# Interface replacements in a nanobody designed against 3-oxoacyl-ACP reductase

The starting design was a 122-residue nanobody seated against helices and adjoining loops of 3-oxoacyl-ACP reductase from Pseudomonadota. All structures and binding outcomes described here came from computation, not experiment.

Target sequence: MQELSMNKQDCETAVITGAAGEIPAAIAKRFHDRNIRLLLSDISMEALTPLVESLGGEQSCYGMMQDVSKAEDAERLALKCQEIFGKVDYIVTAAGLYQHLPLGEIGVSEWRNSLAINLDGVFYTIQALRPLLSHRSSIVNLASLAGQRGSINHTPYATAKGGVLTLTRSLAQELSPLTRVNAVSPGLIDTRMMKSLDEIKRQNMIDSTPLQRLGRPDEVASVVDFLCSDAASYITGEAIQVNGGLYIN

Starting design: QVQLQESGGGSVQAGGSLKLSCAASGRTISDLNMGWFRQAPGQDREFVATIHYNDGTLYADSVKGRFTISRDNAKNTGYLQMNSLKPEDTAVYYCAAVDAGRGLPLSSVEYWGQGTQVTVSS

Co-folded model of the target and the binder:
């Protein structure tokens, strides 16, 4: 009985942005299984609400709308976090927008919007939550294979995700020693979008991957969970590639 | 162990300014998260502002841009500068604190001051 009488003040807390996506939803489920209290955000409440309800909803998991490209929305997220938890132990920035945009077809507004969501939104979220960072906190930014090596016809996205890697390194140094900051760079992960590709494209992606398959959302989530654990206590400023060997550097 | 003593409350006309102080004793405020809460007559106590061990600040939407929380570790004192005061800012203002490793939602406040009255007349 005494081991089960946890004070809410003693519970670990996490914020996950873009939480309705398949990878961040898997992260949320892993955190929930560790009795971590959650504040989840997404641009689509319709997409987010079923996840929040499946994770208890009764003070164990909260949801709210956030457009990560708006600094004001990150400020509202921080105020909600102050209201419900008063601290944050884990921040996972997982909102993103992936668009096919050949160089000759990139307009200024598409360029700016991609950077605003994929890069600025990471900055806004972390900056707004910074006051609430607990001792021994951990931040994990979802980067991408595209940020590591570039990506044909996805230049704004790849540029932003490369920026996330550098932002991670800068903040790891600045927020030490109490907060660790790392990134995870997923490669080709088996999601509904990947399942909708024609079979030839899927097989070509698998053939080019040394492990000869797509990764699962939970295989990324397990690395995020590791980075948010004491097992990673000497890891900060790192980007862990989760790509089945598709890119090795 | 931690004692919090507010001062600087009083009456002011709308548009005026006040500066509240919260002197701490028993512990160094650099080891604390500190905040201000307020309670208007017939209302629940509500969050106003916090300043955390890392000097990060948060403000309720109703006071953002008008109030500034700060602290002076050498004087072991926190402050709330209140500008452009409105009648709806009328309340008893409470200084609050908690250990830096813990959160500062209303339900988790470890140390409260006695409160200081702020009255803003129209």
């Amino acid at each position: 009985m005494q081991e089960l009488s946890m004070n809410k003040q003693d519970c670990e807390t996490a914020v996950i942005t873009g939480a309705a996506g398949e990878i961040p939803a898997a992260i949320a489920k892993r955190f929930h299984d560790r009795n971590i209290r959650l504040l989840l955000s997404d641009i689509s409440m319709e997409a987010l609400t079923p996840l929040v309800e499946s994770l208890g909803g009764e003070q164990s998991c909260y949801g709210m709308m956030q457009d990560v490209s708006k600094a004001e929305d990150a400020e509202r997220l921080a105020l909600k976090c102050q209201e419900i938890f008063g601290k944050v132990d884990y921040i996972v920035t997982a909102a993103g927008l992936y668009q096919h945009l050949p160089l000759g077809e990139i307009g200024v507004s598409e360029w700016r919007n991609s950077l605003a969501i994929n890069l600025d939104g990471v900055f806004y979220t972390i900056q707004a939550l910074r006051p609430l960072l607990s001792h021994r906190s951990s931040i994990v930014n979802l980067a991408s294979l595209a940020g590591q090596r570039g990506s044909i016809n996805h230049t704004p996205y790849a540029t932003a995700k490369g920026g996330v890697l550098t932002l991670t390194r800068s903040l790891a140094q600045e927020l030490s020693p109490l907060t660790r900051v790392n990134a995870v760079s997923p490669g080709l992960i088996d999601t509904r979008m990947m399942k909708s590709l024609d079979e030839i494209k899927r097989q070509n992606m698998i053939d080019s991957t040394p492990l000869q398959r797509l990764g699962r959302p939970d295989e990324v989530a397990s690395v995020v969970d590791f980075l948010c654990s004491d097992a990673a206590s000497y890891i900060t400023g790192e980007a862990i590639q989760v790509n089945g060997g598709l890119y090795i550097n | 162990q931690v004692q919090l003593q507010e001062s600087g409350g009083g009456s002011v006309q709308a548009g005026g300014s006040l500066k509240l102080s919260c002197a701490a004793s028993g512990r160094t405020i650099s080891d604390l998260n500190m905040g201000w809460f307020r309670q208007a007559p017939g209302q629940d106590r509500e969050f106003v502002a916090t300043i955390h061990y890392n000097d990060g600040t948060l403000y309720a939407d109703s006071v953002k841009g008008r109030f500034t929380i700060s602290r002076d570790n050498a004087k072991n004192t926190g402050y709330l500068q209140m500008n452009s005061l409105k009648p709806e800012d009328t309340a008893v203002y409470y200084c609050a604190a908690v250990d830096a490793g813990r959160g500062l939602p209303l339900s988790s406040v470890e140390y409260w001051g006695q409160g200081t009255q702020v009255t803003v007349s129209s």

Residues were numbered sequentially along each chain, without an antibody scheme. In the binder's CDR2, His52, Tyr53 and Asn54 hydrogen-bonded to the backbone of target Pro131, Leu133 and Arg130, respectively, while Leu58 lay against Gln82, Pro131 and Leu132. In CDR3, Arg102 formed a salt bridge with target Asp10, the Leu104 backbone bonded to Gln82, Pro105 rested on Phe85 and Gly86, and Ser108 bonded to Gln9. From the framework, Phe47 touched target Gln82 and Lys64 paired with Glu75. Each variant was made from and compared with the baseline, the best design at that point.

1. Predicted binding of the target after R102K and G103F deteriorated sharply. Binder Arg102 had paired with target Asp10, and Gly103 had grazed Phe85, Gly86 and Lys87. A phenyl ring may not have fitted there, but the variant could not be placed reliably, leaving the cause uncertain.

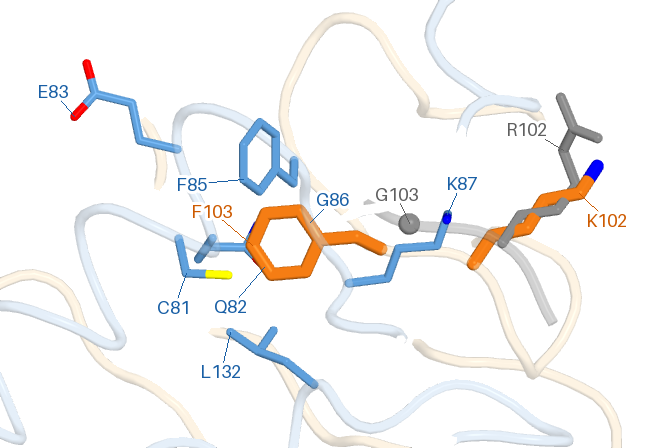
R102K and G103F overlaid on the earlier pose near target Phe85, Gly86 and Lys87, with old side chains gray, new ones orange and target residues blue. Only one of the repeated predictions is pictured each time, with dashes for its possible hydrogen bonds; a bond that most other predictions lack is treated as absent in the text.

2. What G56W and G101Y produced was weaker predicted binding. Where the glycines had made little contact, Trp56 covered target Arg130, Pro131, Leu175 and Leu178, and Tyr101 met His135. However, binder His52 switched its hydrogen bond to target Leu133, and Tyr53 and Asn54 each lost one, suggesting that the added bulk unsettled CDR2.

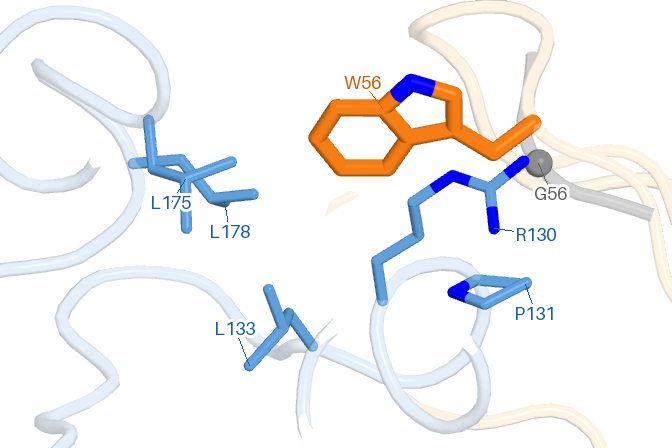
G56W beside target Arg130, Pro131, Leu175 and Leu178.

3. Introducing Y53F raised the binder's predicted affinity. Removing the hydroxyl ended the bond to the target's Leu133 backbone, but the ring stayed against His135 and Leu178, and binder His52 shifted its packing from target Pro131 to Leu132. Nonpolar contact apparently mattered more here than the hydrogen bond. This variant became the baseline.

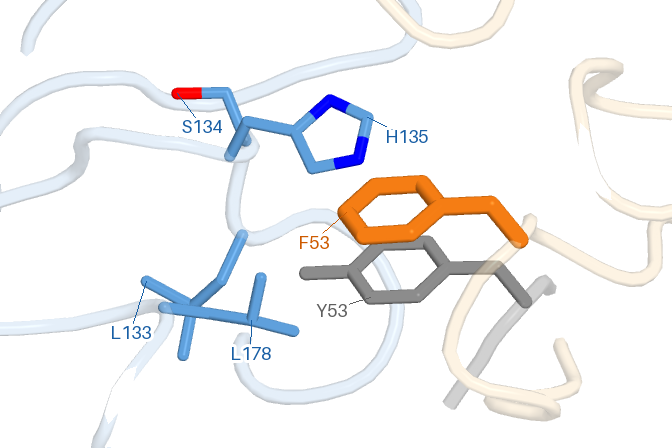
Y53F beside target Leu133, His135 and Leu178.

4. Modelled binding after R102Y deteriorated. The tyrosine lay against target Lys8 and Gln9, and binder Glu110 gained a salt bridge to Lys8, but the bridge to Asp10 disappeared. The new contacts seemingly could not compensate for that charge pair.

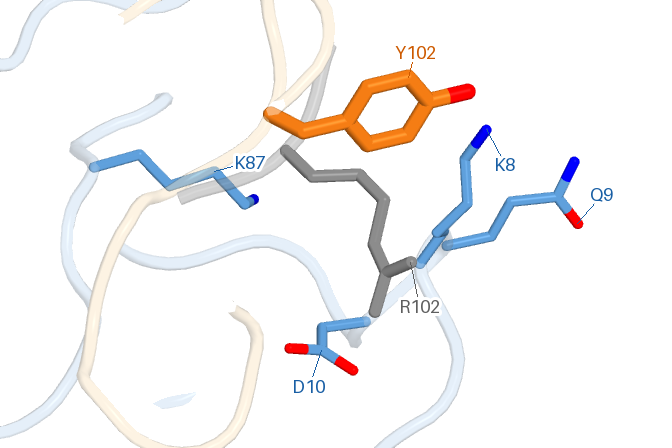
R102Y near target Lys8, Gln9 and Asp10.

5. Together, H52F and P105R produced weaker computed binding. Phe52 contacted target Pro131 and Leu132 but lacked histidine's hydrogen bond. Arg105 bonded to the backbone of target Ile84, yet approached Arg37, where repulsion between positive charges was plausible. Either replacement could have contributed.

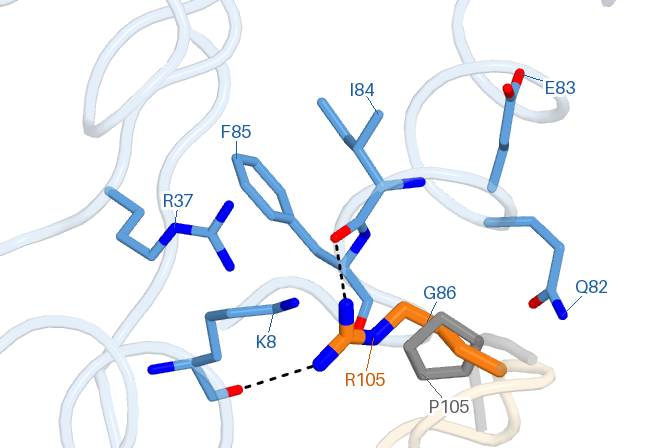
P105R near target Arg37, Ile84 and Phe85.

6. Introducing H52V and G101T greatly lowered predicted affinity. Val52 touched target Pro131 but kept neither the bond to its backbone nor the packing on Leu132, while Thr101 added contact with His135. Valine may have been too short for this site, although its effect was not isolated.

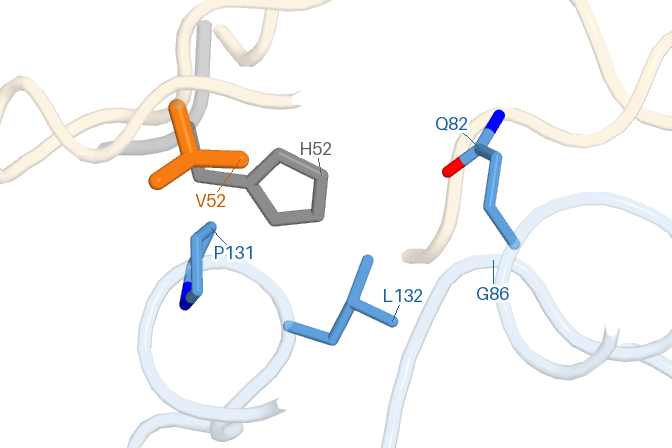
H52V beside target Pro131 and Leu132.

7. Expected binding after L104D deteriorated severely, and no reliable pose emerged. Binder Leu104 had bonded to target Gln82 through its backbone, which aspartate could also do in principle. That contact therefore did not explain the loss; the cost of stripping water from a carboxylate was one possibility.

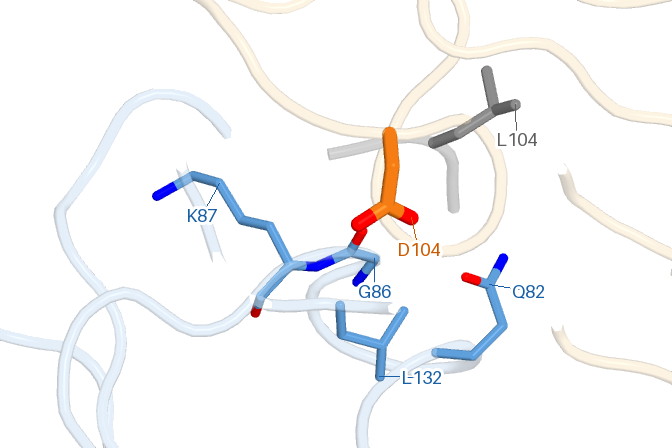
L104D overlaid on the earlier pose near target Gln82, Gly86, Lys87 and Leu132.

8. The result of R102T and P105Y was much weaker predicted binding. Thr102 touched target Gln9 instead of pairing with Asp10, and Tyr105 rested on Phe85 as proline had. Loss of the salt bridge was again a likely factor, perhaps compounded by removing proline's restraint on the loop.

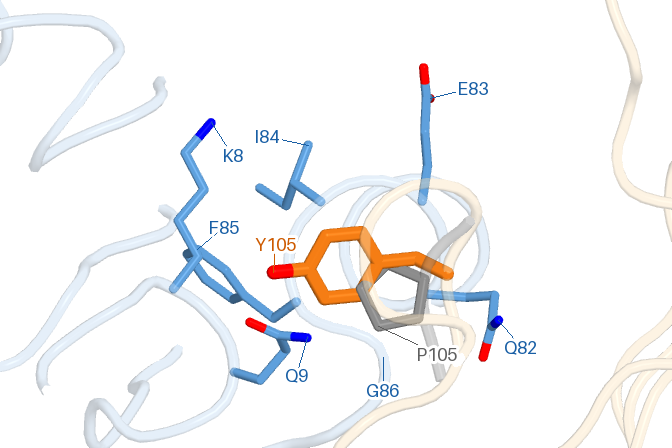
P105Y near target Glu83, Ile84 and Phe85.

9. Introducing H52F alone lowered modelled affinity. The phenyl ring lay on target Pro131 and Leu132, and binder Asn54 gained a bond to the Pro131 backbone as His52's was lost. In this setting, the exchange appeared not to repay the loss of histidine's polar contact.

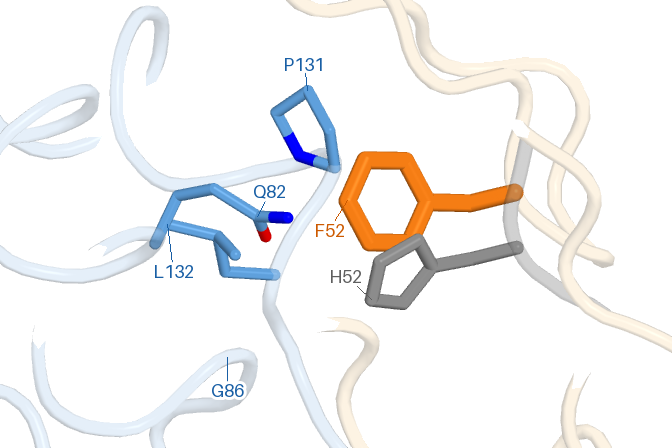
H52F beside target Pro131 and Leu132.

10. Predicted binding after L104F and P105N improved. Phe104 kept the backbone bond to target Gln82 and added a backbone-to-backbone bond with Gly86. Asn105 exchanged proline's contact with target Phe85 for a bond to the Glu83 backbone. Asparagine can donate hydrogen bonds to carbonyls exposed at a helix end, which may have helped, but neither replacement was tested alone. Both joined Y53F in the baseline.

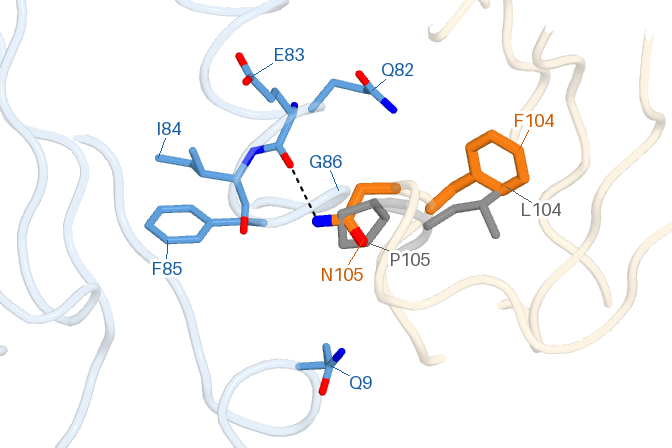
L104F and P105N beside target Gln82, Glu83 and Gly86.

11. Combining H52F with the reversion N105P produced much weaker computed binding. Both positions gave up hydrogen bonds to the target backbone, at Pro131 and Glu83, leaving Phe52 against Pro131 and Leu132 and Pro105 against Phe85. Since Phe104 remained, the drop was consistent with a contribution from Asn105, although H52F may have shared responsibility.

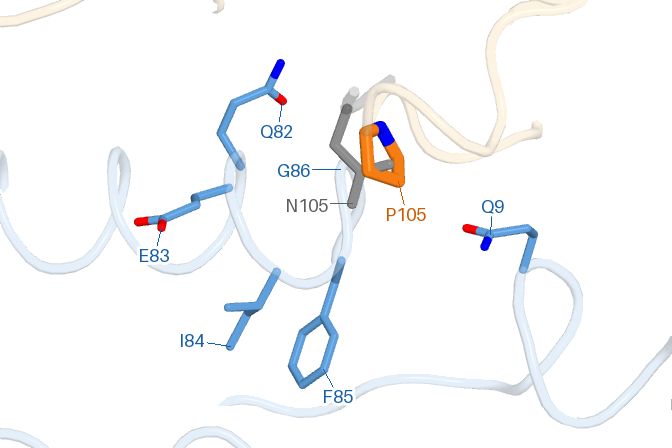
N105P near target Glu83, Ile84 and Phe85.

12. Introducing L58K sharply lowered expected affinity. In the baseline, binder Leu58 nestled among target Ala78, Leu79, Gln82 and Leu132. This largely nonpolar patch probably could not accommodate a charge, though the variant gave no dependable pose to confirm it.

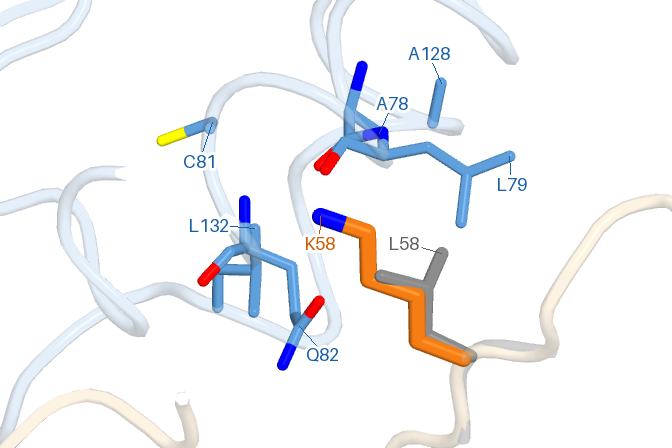
L58K overlaid on the earlier pose near target Ala78, Leu79, Gln82 and Leu132.

13. Modelled binding after H52F and S108G improved. Phe52 again lay on target Pro131 and Leu132, with binder Asn54 taking over the bond to Pro131, while Gly108 retained little of serine's contact with target Gln9. These contacts did not explain the gain. Because H52F alone had been unfavorable on an earlier baseline, glycine's flexibility or the remodelled CDR3 may have made the difference. Both replacements were carried forward.

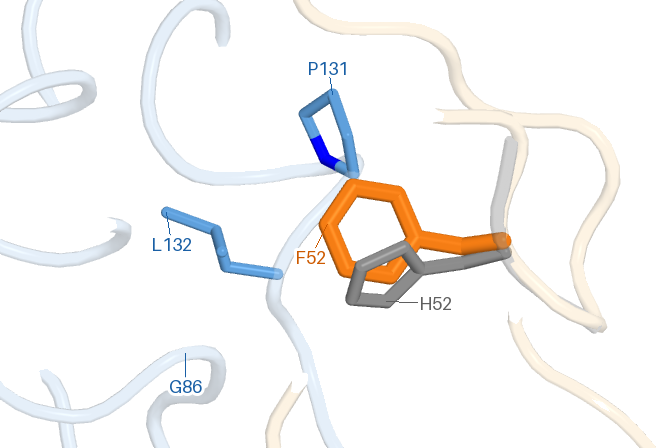
H52F near target Gly86, Pro131 and Leu132.

14. What R102K produced was essentially unaltered predicted binding. Lys102 only brushed target Asp10 and Lys87, so the salt bridge itself appeared dispensable, perhaps provided a positive charge stayed nearby. This also cast suspicion on G103F in variant 1, although the backgrounds differed. The baseline kept Arg102.

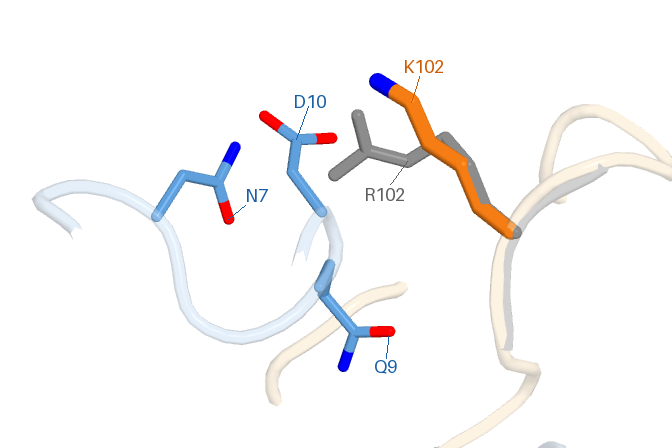
R102K near target Asn7, Gln9 and Asp10.

The best design was variant 13, carrying H52F, Y53F, L104F, P105N and S108G. Its interface was modelled with confidence, and its predicted binding far exceeded that of the starting design.

Final design: QVQLQESGGGSVQAGGSLKLSCAASGRTISDLNMGWFRQAPGQDREFVATIFFNDGTLYADSVKGRFTISRDNAKNTGYLQMNSLKPEDTAVYYCAAVDAGRGFNLSGVEYWGQGTQVTVSS

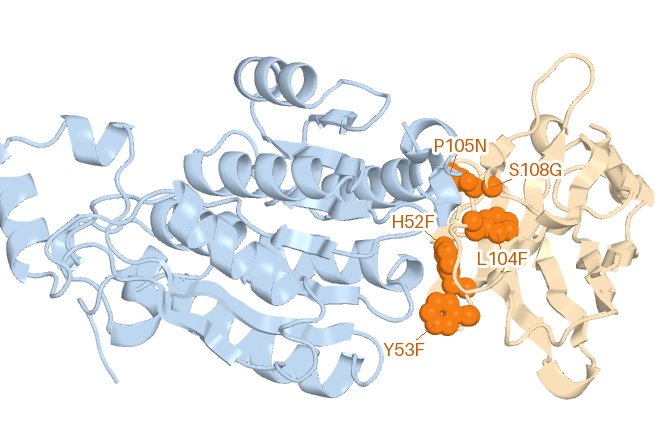
The final complex, with the target pale blue, the binder pale orange and side chains differing from the start as orange spheres.

Overall, the predictions favored nonpolar packing from CDR2 and hydrogen bonds to the target backbone. In CDR2, this meant Phe53 against target His135 and Leu178, Leu58 against Leu79 and Gln82, and Asn54 bonded to Pro131. Position 52 suited a ring, with phenylalanine favored only alongside Gly108 in the remodelled CDR3. That loop fared best with Phe104 and Asn105 bonding along target Gln82 to Gly86, and with arginine or lysine at 102 near Asp10. Framework Phe47 and Lys64 kept their contacts but were never varied. The predictions disfavored lysine at binder position 58, aspartate at 104 and the neutral residues tried at 102, and, on evidence from paired replacements only, larger side chains in place of Gly56, Gly101 and Gly103.